Target, a cupin domain-containing protein: MYYVPNSYSYHPHNTVPIYRQSVYSTQNYSFFQPMNRQVPVALTDYGGQPFVVNIHQATLRNDTYRTALWTGSQFQITLMSLNKGEDIGLQMFPDIDVFLHVSQGKGLVQMGKDQNHIDFVRKIDPQTAIIVPAGMWNNIVNVGDGPLKLYSIYAPPNHPIGTIYATKEQAYTADGHG

Starting minibinder, 66 residues: SYKDLNAEEKLLELGKIVFKYEKAGLDPDMGYEGGILTVTALTPMTEEQKRLFEEMYREMMAVLNA

The predicted pose of the binder on its target:
């Protein structure tokens, strides 16, 4: 077996998009009542209580590095915002699977089975899901020109209930994790 | 200069290049895995976009080969 670093793959007739031609005809619509402006859900940890939220809007409203939004017995949801040029920092959780979803911004996810061998890199942008299995070294880097906003699910829970870290520095001072 | 970047920093530069060309009108995607860089266009390209895509690729190769 030999190693081929810096290989190139190019498809001049790249993947064929699905072209959809639709004719929308609306014959009978009623007056829509103006929706009352709703008070936004407070961004705090709701613990293990039943909870319904527009997670996209909650993620966009979060300006903290990390805010725990819901902490139960089986998993935990946190909201994250990374400043321009910021990263989470390379880390690994031996017994925790992590799901992340990008709501705003552009970045890269880096993964590897060894902290000195990062061999998996992918572009991330809105609607991207990131799956980090337990034991996998990973980092997420904001390479865009604005905030990178994500929500994450830790299974099992990782951060203390009610965690709020305004900055990456606060998170690392508190527990050494991004 | 790209020659001063370590391997991790080079991979970050690749991502920045892809997003730069996305802003320039391409619809690119990239993956790096097992030492292999794959770059693809997610939507069909015009002839001008194909030339721009090749320019992006050359810039990415300049990073990797530095």
């Amino acid at each position: 077996m030999y190693y081929v670093p810096n290989s190139y793959s190019y498809h001049p007739h790249n993947t064929v998009p699905i072209y959809r031609q639709s004719v929308y005809s609306t014959q009978n619509y009623s007056f829509f009542q103006p929706m009352n402006r709703q008070v936004p859900v407070a961004l705090t940890d709701y613990g293990g209580q039943p909870f319904v939220v527009n997670i996209h809007q909650a993620t966009l409203r979060n300006d903290t590095y990390r805010t725990a939004l819901w902490t139960g017995s089986q998993f935990q949801i946190t909201l994250m915002s990374l400043n321009k040029g910021e990263d989470i920092g390379l880390q690994m959780f031996p017994d925790i699977d992590v799901f992340l979803h990008v709501s705003q911004g552009k970045g890269l996810v880096q993964m590897g089975k060894d902290q000195n061998h990062i061999d998996f890199v992918r572009k991330i942008d809105p609607q991207t899901a990131i799956i980090v299995p337990a034991g996998m070294w990973n980092n997420i880097v904001n390479v865009g020109d604005g905030p990178l906003k994500l929500y994450s699910i830790y299974a099992p829970p990782n951060h203390p209930i009610g965690t709020i870290y305004a900055t990456k520095e606060q998170a690392y001072t508190a527990d050494g994790h991004g | 200069s790209y020659k001063d970047l370590n391997a991790e920093e080079k991979l970050l530069e690749l991502g920045k290049i892809v997003f730069k060309y996305e802003k320039a009108g391409l619809d690119p995607d990239m993956g790096y895995e097992g030492g292999i860089l794959t770059v693809t266009a997610l939507t069909p390209m015009t002839e001008e976009q194909k030339r721009l895509f090749e320019e992006m690729y050359r810039e990415m190769m300049a990073v990797l080969n530095a």

The site lies on the target's β-strands and adjoining loops. Leu108, Ile118, Val121, Val141 and Val143 offer a hydrophobic surface, accompanied by polar Gln110 and Asn139 and by charged residues including Asp87, Lys106, Arg122, Lys123 and Asp145. All structures and effects described here are a model's predictions, plausible but not checked by measurement. Each mutant is made from the best design so far, the parent, and compared with it.

Y57D sends computed binding down. It replaces an aromatic ring in binder helix 2 with a short acid, but neither design docks reliably, so no contact explains the drop.

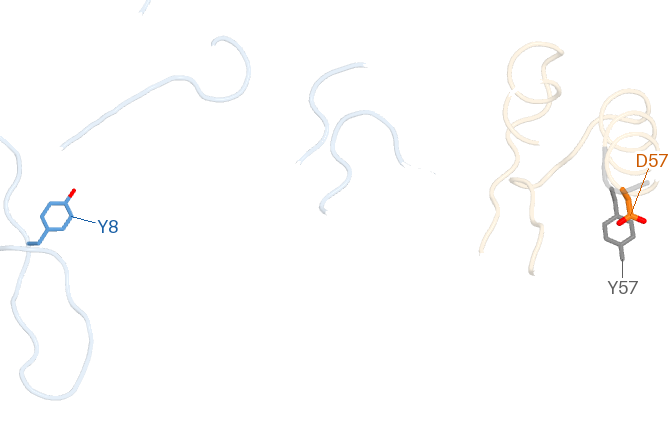
Y57D, with the old side chain in gray, the new one in orange and target Tyr8 in blue. Here and below, any dashes link polar atoms that lie close in one sampled model; the text follows the consensus of the predictions, so the two can differ.

With D29S, in binder strand 1, computed binding also goes down. The model again cannot place the binder with confidence, and the starting design remains the parent.

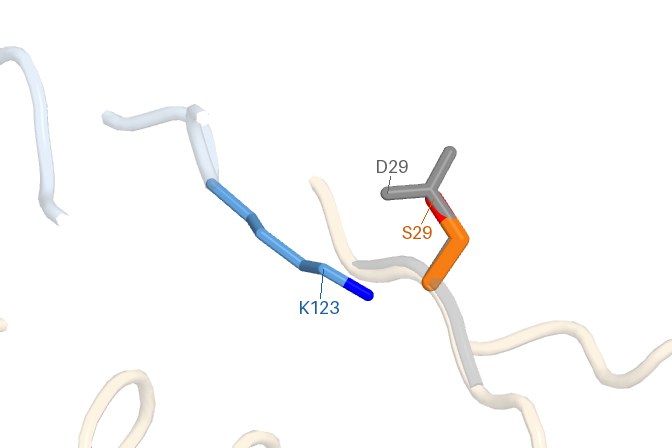
D29S, shown with target Lys123.

F19H takes computed binding up sharply. The binder now has a defined position, with His19 of helix 1 hydrogen bonding to the backbone of target Val143. Phenylalanine's ring cannot make that bond, so histidine probably helps set the helix in place. This mutant becomes the parent.

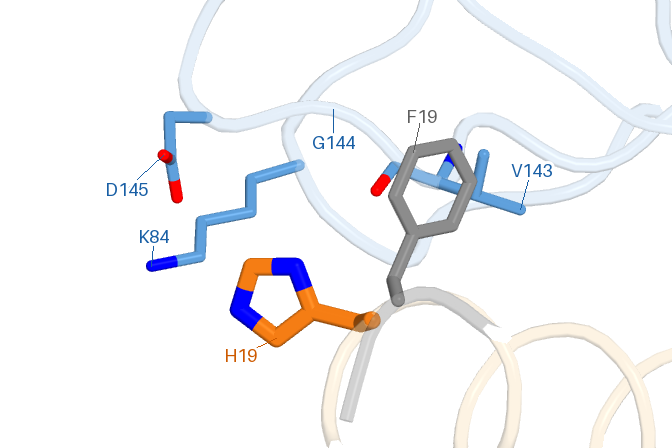
F19H with target Lys84, Val143, Gly144 and Asp145.

After L11F, computed binding goes far down. Binder Leu11 sits against target Leu108, Gln110, Asn139, Ile140 and Val141, whereas the mutant has no reliable placement. This parent apparently cannot accommodate the larger ring, and it is kept unchanged.

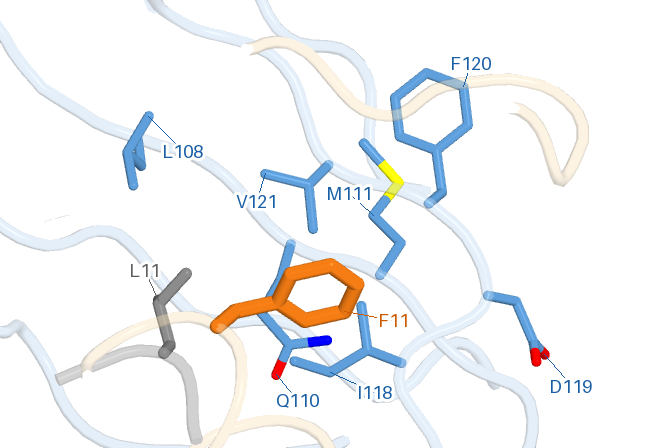
L11F with target Leu108, Gln110, Met111 and Ile118 through Val121.

E8R moves computed binding up. Binder Glu8 touches target Gly89 and Leu90 but lies near the like charge of Asp87. Arginine turns that repulsion into a salt bridge, which seems to outweigh its own proximity to target Lys168. Binder His19 also gains a hydrogen bond to target Asp145, while binder Ala7 loses its backbone bond to target Gln115 and binder Leu11 loses touch with target Ile140. Arg8 is carried forward.

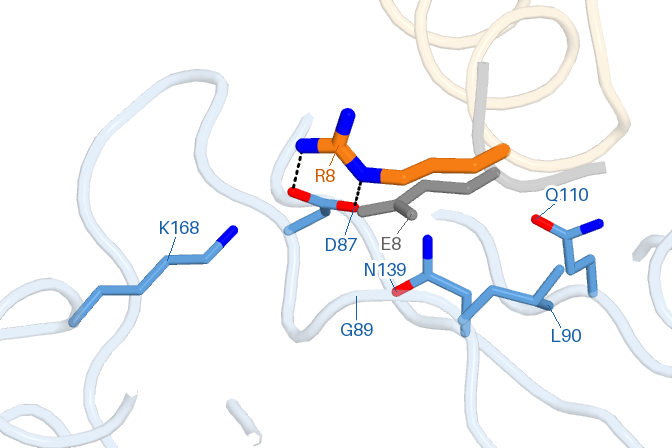
E8R with target Asp87, Gly89, Leu90 and Lys168.

D27T leaves computed binding about level. Asp27, in a binder loop, forms a salt bridge with target Lys123, while threonine makes no lasting contact. The bridge appears dispensable, but with no gain the mutation is not kept.

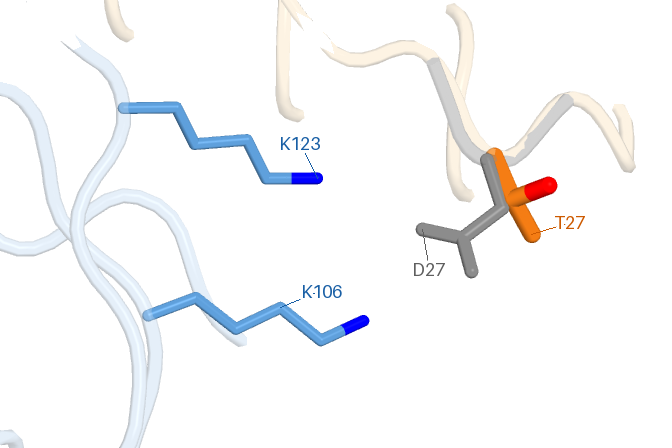
D27T with target Lys106 and Lys123.

L12V/K23Y drives computed binding steeply down. Binder Leu12 touches target Asp87 and Val141, and the shorter valine reaches only Val141. Tyrosine gives up binder Lys23's salt bridge to target Asp145. The binder shifts, and its Arg8 leaves target Asp87 and Lys168 for Gln110 and Ile118. The lost bridges may explain the fall, though neither mutation can be blamed alone.

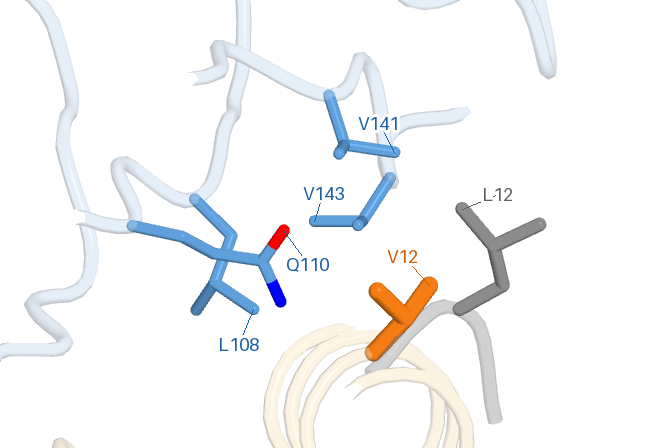
L12V with target Leu108, Gln110, Val141 and Val143.

With E33N, computed binding holds roughly steady. Asparagine keeps binder Glu33's packing against target Phe120 but loses the salt bridge to Arg122, suggesting that this charge pair adds little. The parent keeps Glu33.

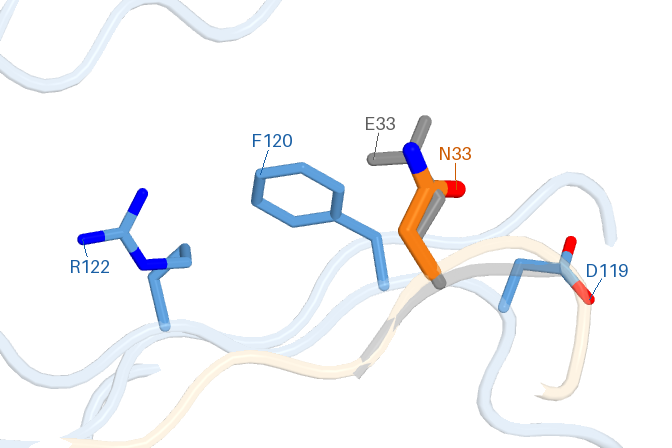
E33N with target Asp119, Phe120 and Arg122.

L14Y brings computed binding down. Binder Leu14 only grazes target Leu108, Ile118 and Val121, and tyrosine makes fuller contact with Leu108 and Val121. However, binder Met30 loses those same two partners and trades its backbone hydrogen bond with target Lys123 for packing. The ring seems to gain contact at another binder residue's expense, and Leu14 stays.

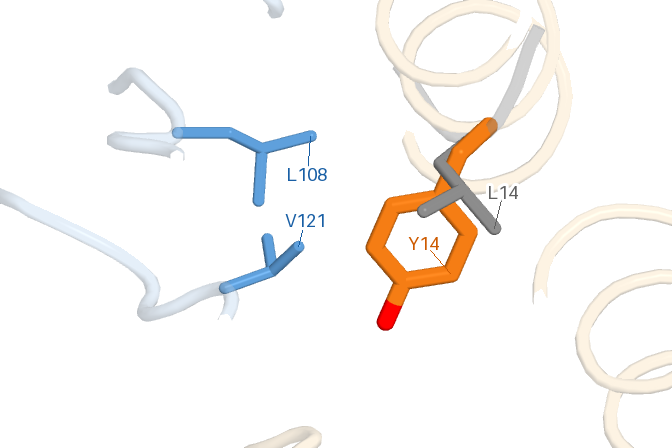
L14Y with target Leu108 and Val121.

For E22Q/Y32H, computed binding goes down heavily, and the docking becomes uncertain. In the parent, binder Glu22 forms salt bridges with target Lys106 and Lys123. Binder Tyr32 rests against target Ile118 and Val121, pairs backbone to backbone with Val121, and makes a backbone hydrogen bond to Arg122. Removing the charge or installing a smaller, more polar ring could each be costly, and the pair is dropped.

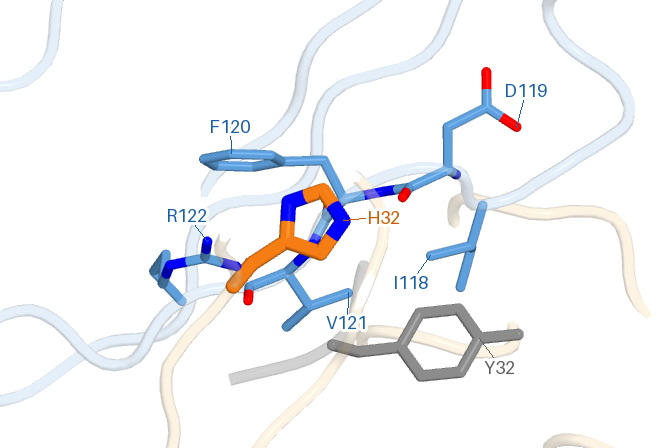
Y32H with target Ile118 through Arg122.

L11F, now made on the parent carrying Arg8, sends computed binding up. Phenylalanine keeps leucine's contacts with target Leu108, Gln110, Asn139 and Val141 and adds Val109 and Ile140. Binder His19 gains packing against target Val143 and loses its hydrogen bond to Asp145. Only E8R separates this mutant from the earlier L11F, so the arginine may hold helix 1 in a way that lets the ring fit. Phe11 joins the parent.

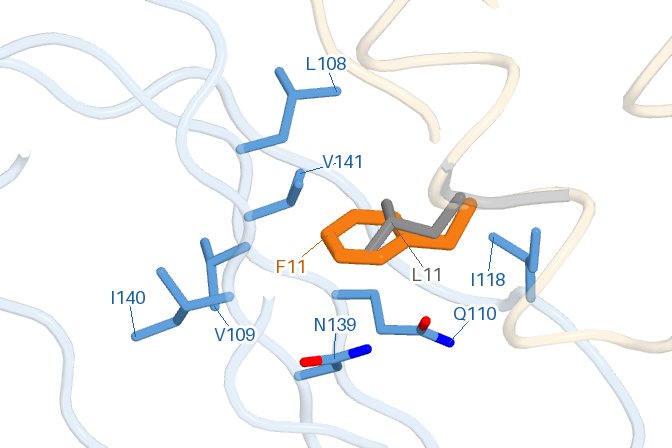
L11F with target Leu108 through Gln110, Ile118 and Asn139 through Val141.

T38R pushes computed binding far down. Thr38, in binder strand 2, has no persistent contact with the target, yet the arginine mutant no longer docks reliably. The contacts do not explain this, and Thr38 is retained.

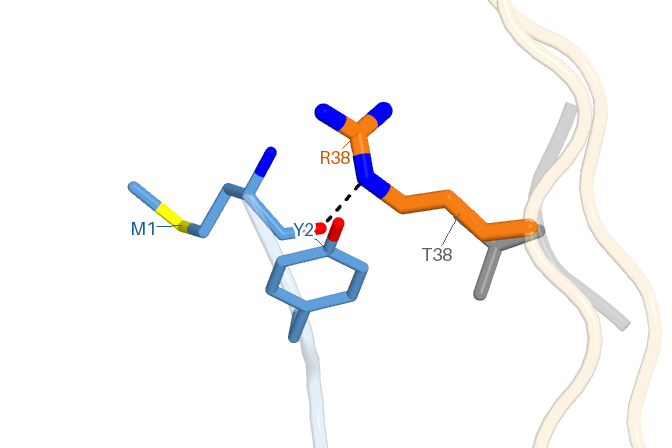
T38R with target Met1 and Tyr2.

With L14K/Y32F, computed binding goes down sharply, and the model finds no dependable arrangement. Lysine brings a charge where binder Leu14 brushes hydrophobic target Leu108, Ile118 and Val121. Phenylalanine removes the hydroxyl from binder Tyr32, which lies against target Ile118, Asp119 and Val121. Either change could contribute, and neither is kept.

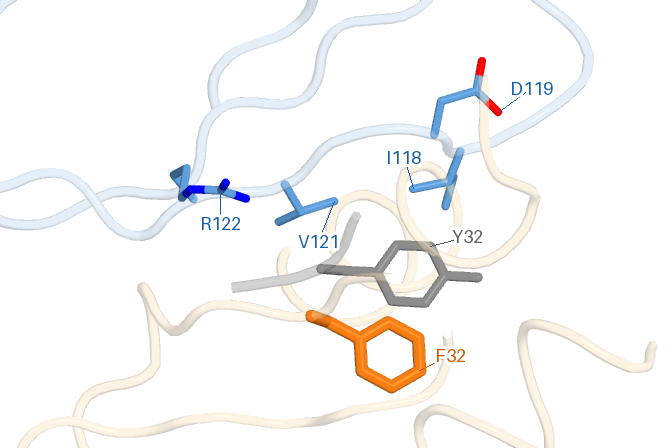
Y32F with target Ile118, Asp119, Val121 and Arg122.

P28F/M61Y takes computed binding up. Binder residue 28 makes a backbone hydrogen bond to target Lys123 before and after, and residue 61, in helix 2, has no stable target contact in either form. The binder shifts, settling its Leu14 against target Leu108 and Val121. Binder Met30 leaves target Leu108 and swaps its backbone bond with Lys123 for packing, while binder Asp27 loses its bridge to that lysine. The benefit looks indirect and cannot be assigned to either mutation. Both enter the parent.

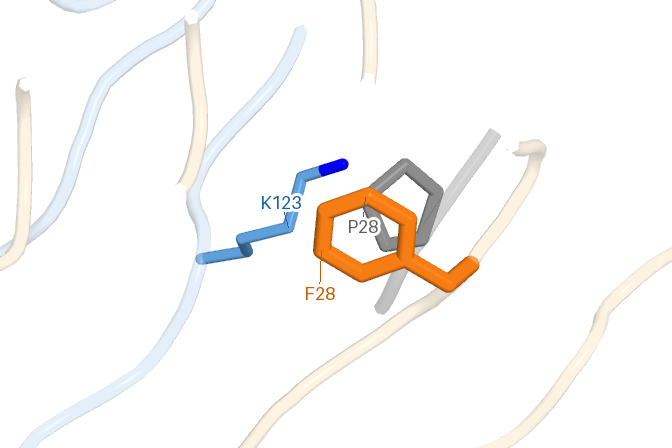
P28F with target Lys123.

F11Y/E33D pulls computed binding far down. Binder Tyr11 adds hydrogen bonds to the backbones of target Leu108, Asn139 and Val141 but loses phenylalanine's contact with Ile140. Binder Asp33 keeps the bridge to target Arg122 but no longer touches Phe120. Burying a hydroxyl may cost more than its bonds repay, or the lost packing may matter. The pair does not separate these, and the parent stands.

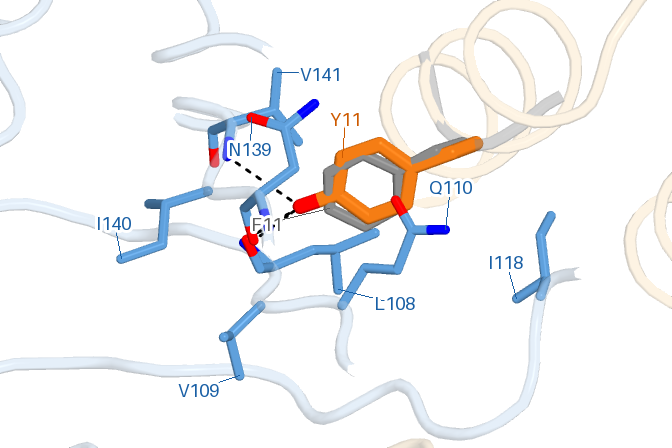
F11Y with target Leu108 through Gln110, Ile118 and Asn139 through Val141.

After F11S, computed binding is down by a wide margin. Serine hydrogen bonds to target Gln110 and Asn139, but of the ring's broad packing only the contact with Gln110 survives. Polar bonds appear a poor substitute for filling this space.

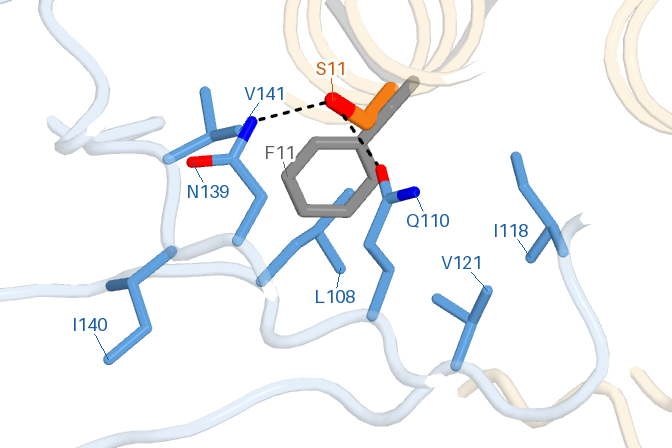
F11S with target Leu108, Gln110, Asn139, Ile140 and Val141.

The best design carries E8R/L11F/F19H/P28F/M61Y, with a confidently modelled interface and computed binding far above the start.

Final sequence: SYKDLNAREKFLELGKIVHKYEKAGLDFDMGYEGGILTVTALTPMTEEQKRLFEEMYREMYAVLNA

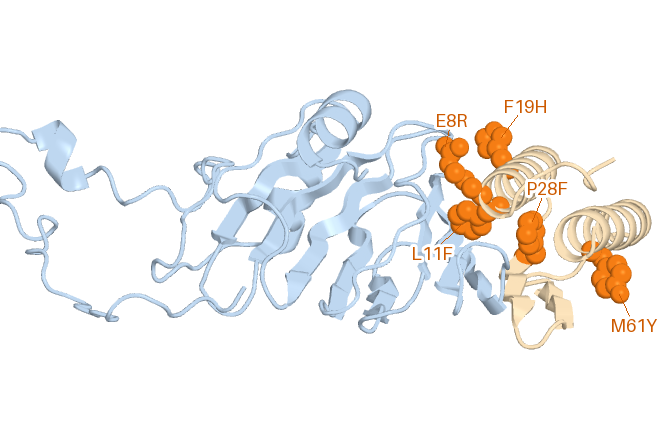
The whole final complex, with the target in pale blue, the binder in pale orange and side chains that differ from the start as orange spheres.

The predictions favor a binder that lays a helix across the target's hydrophobic strands and pairs a strand with the backbone of target Val121. On the helix, they favor histidine at 19 to bond with the backbone of target Val143, and arginine rather than an acid at 8, facing target Asp87. Binder position 11 does best with a large nonpolar side chain against target Leu108 and Val141, though phenylalanine beats leucine only once Arg8 is present.

The modelled interface also uses binder Leu12 and Leu14 for packing, Glu22 opposite target Lys106 and Lys123, binder Lys23 opposite target Asp145, and binder Tyr32 against target Ile118 and Val121. Apart from Leu14, these are tested only in paired mutations, as are the jointly favorable Phe28 and Tyr61. Salt bridges from binder positions 27 and 33 appear optional. The predictions argue against a small polar residue at 11, tyrosine at 14 and arginine at 38, and suggest caution in trading hydrophobic packing for extra hydrogen bonds.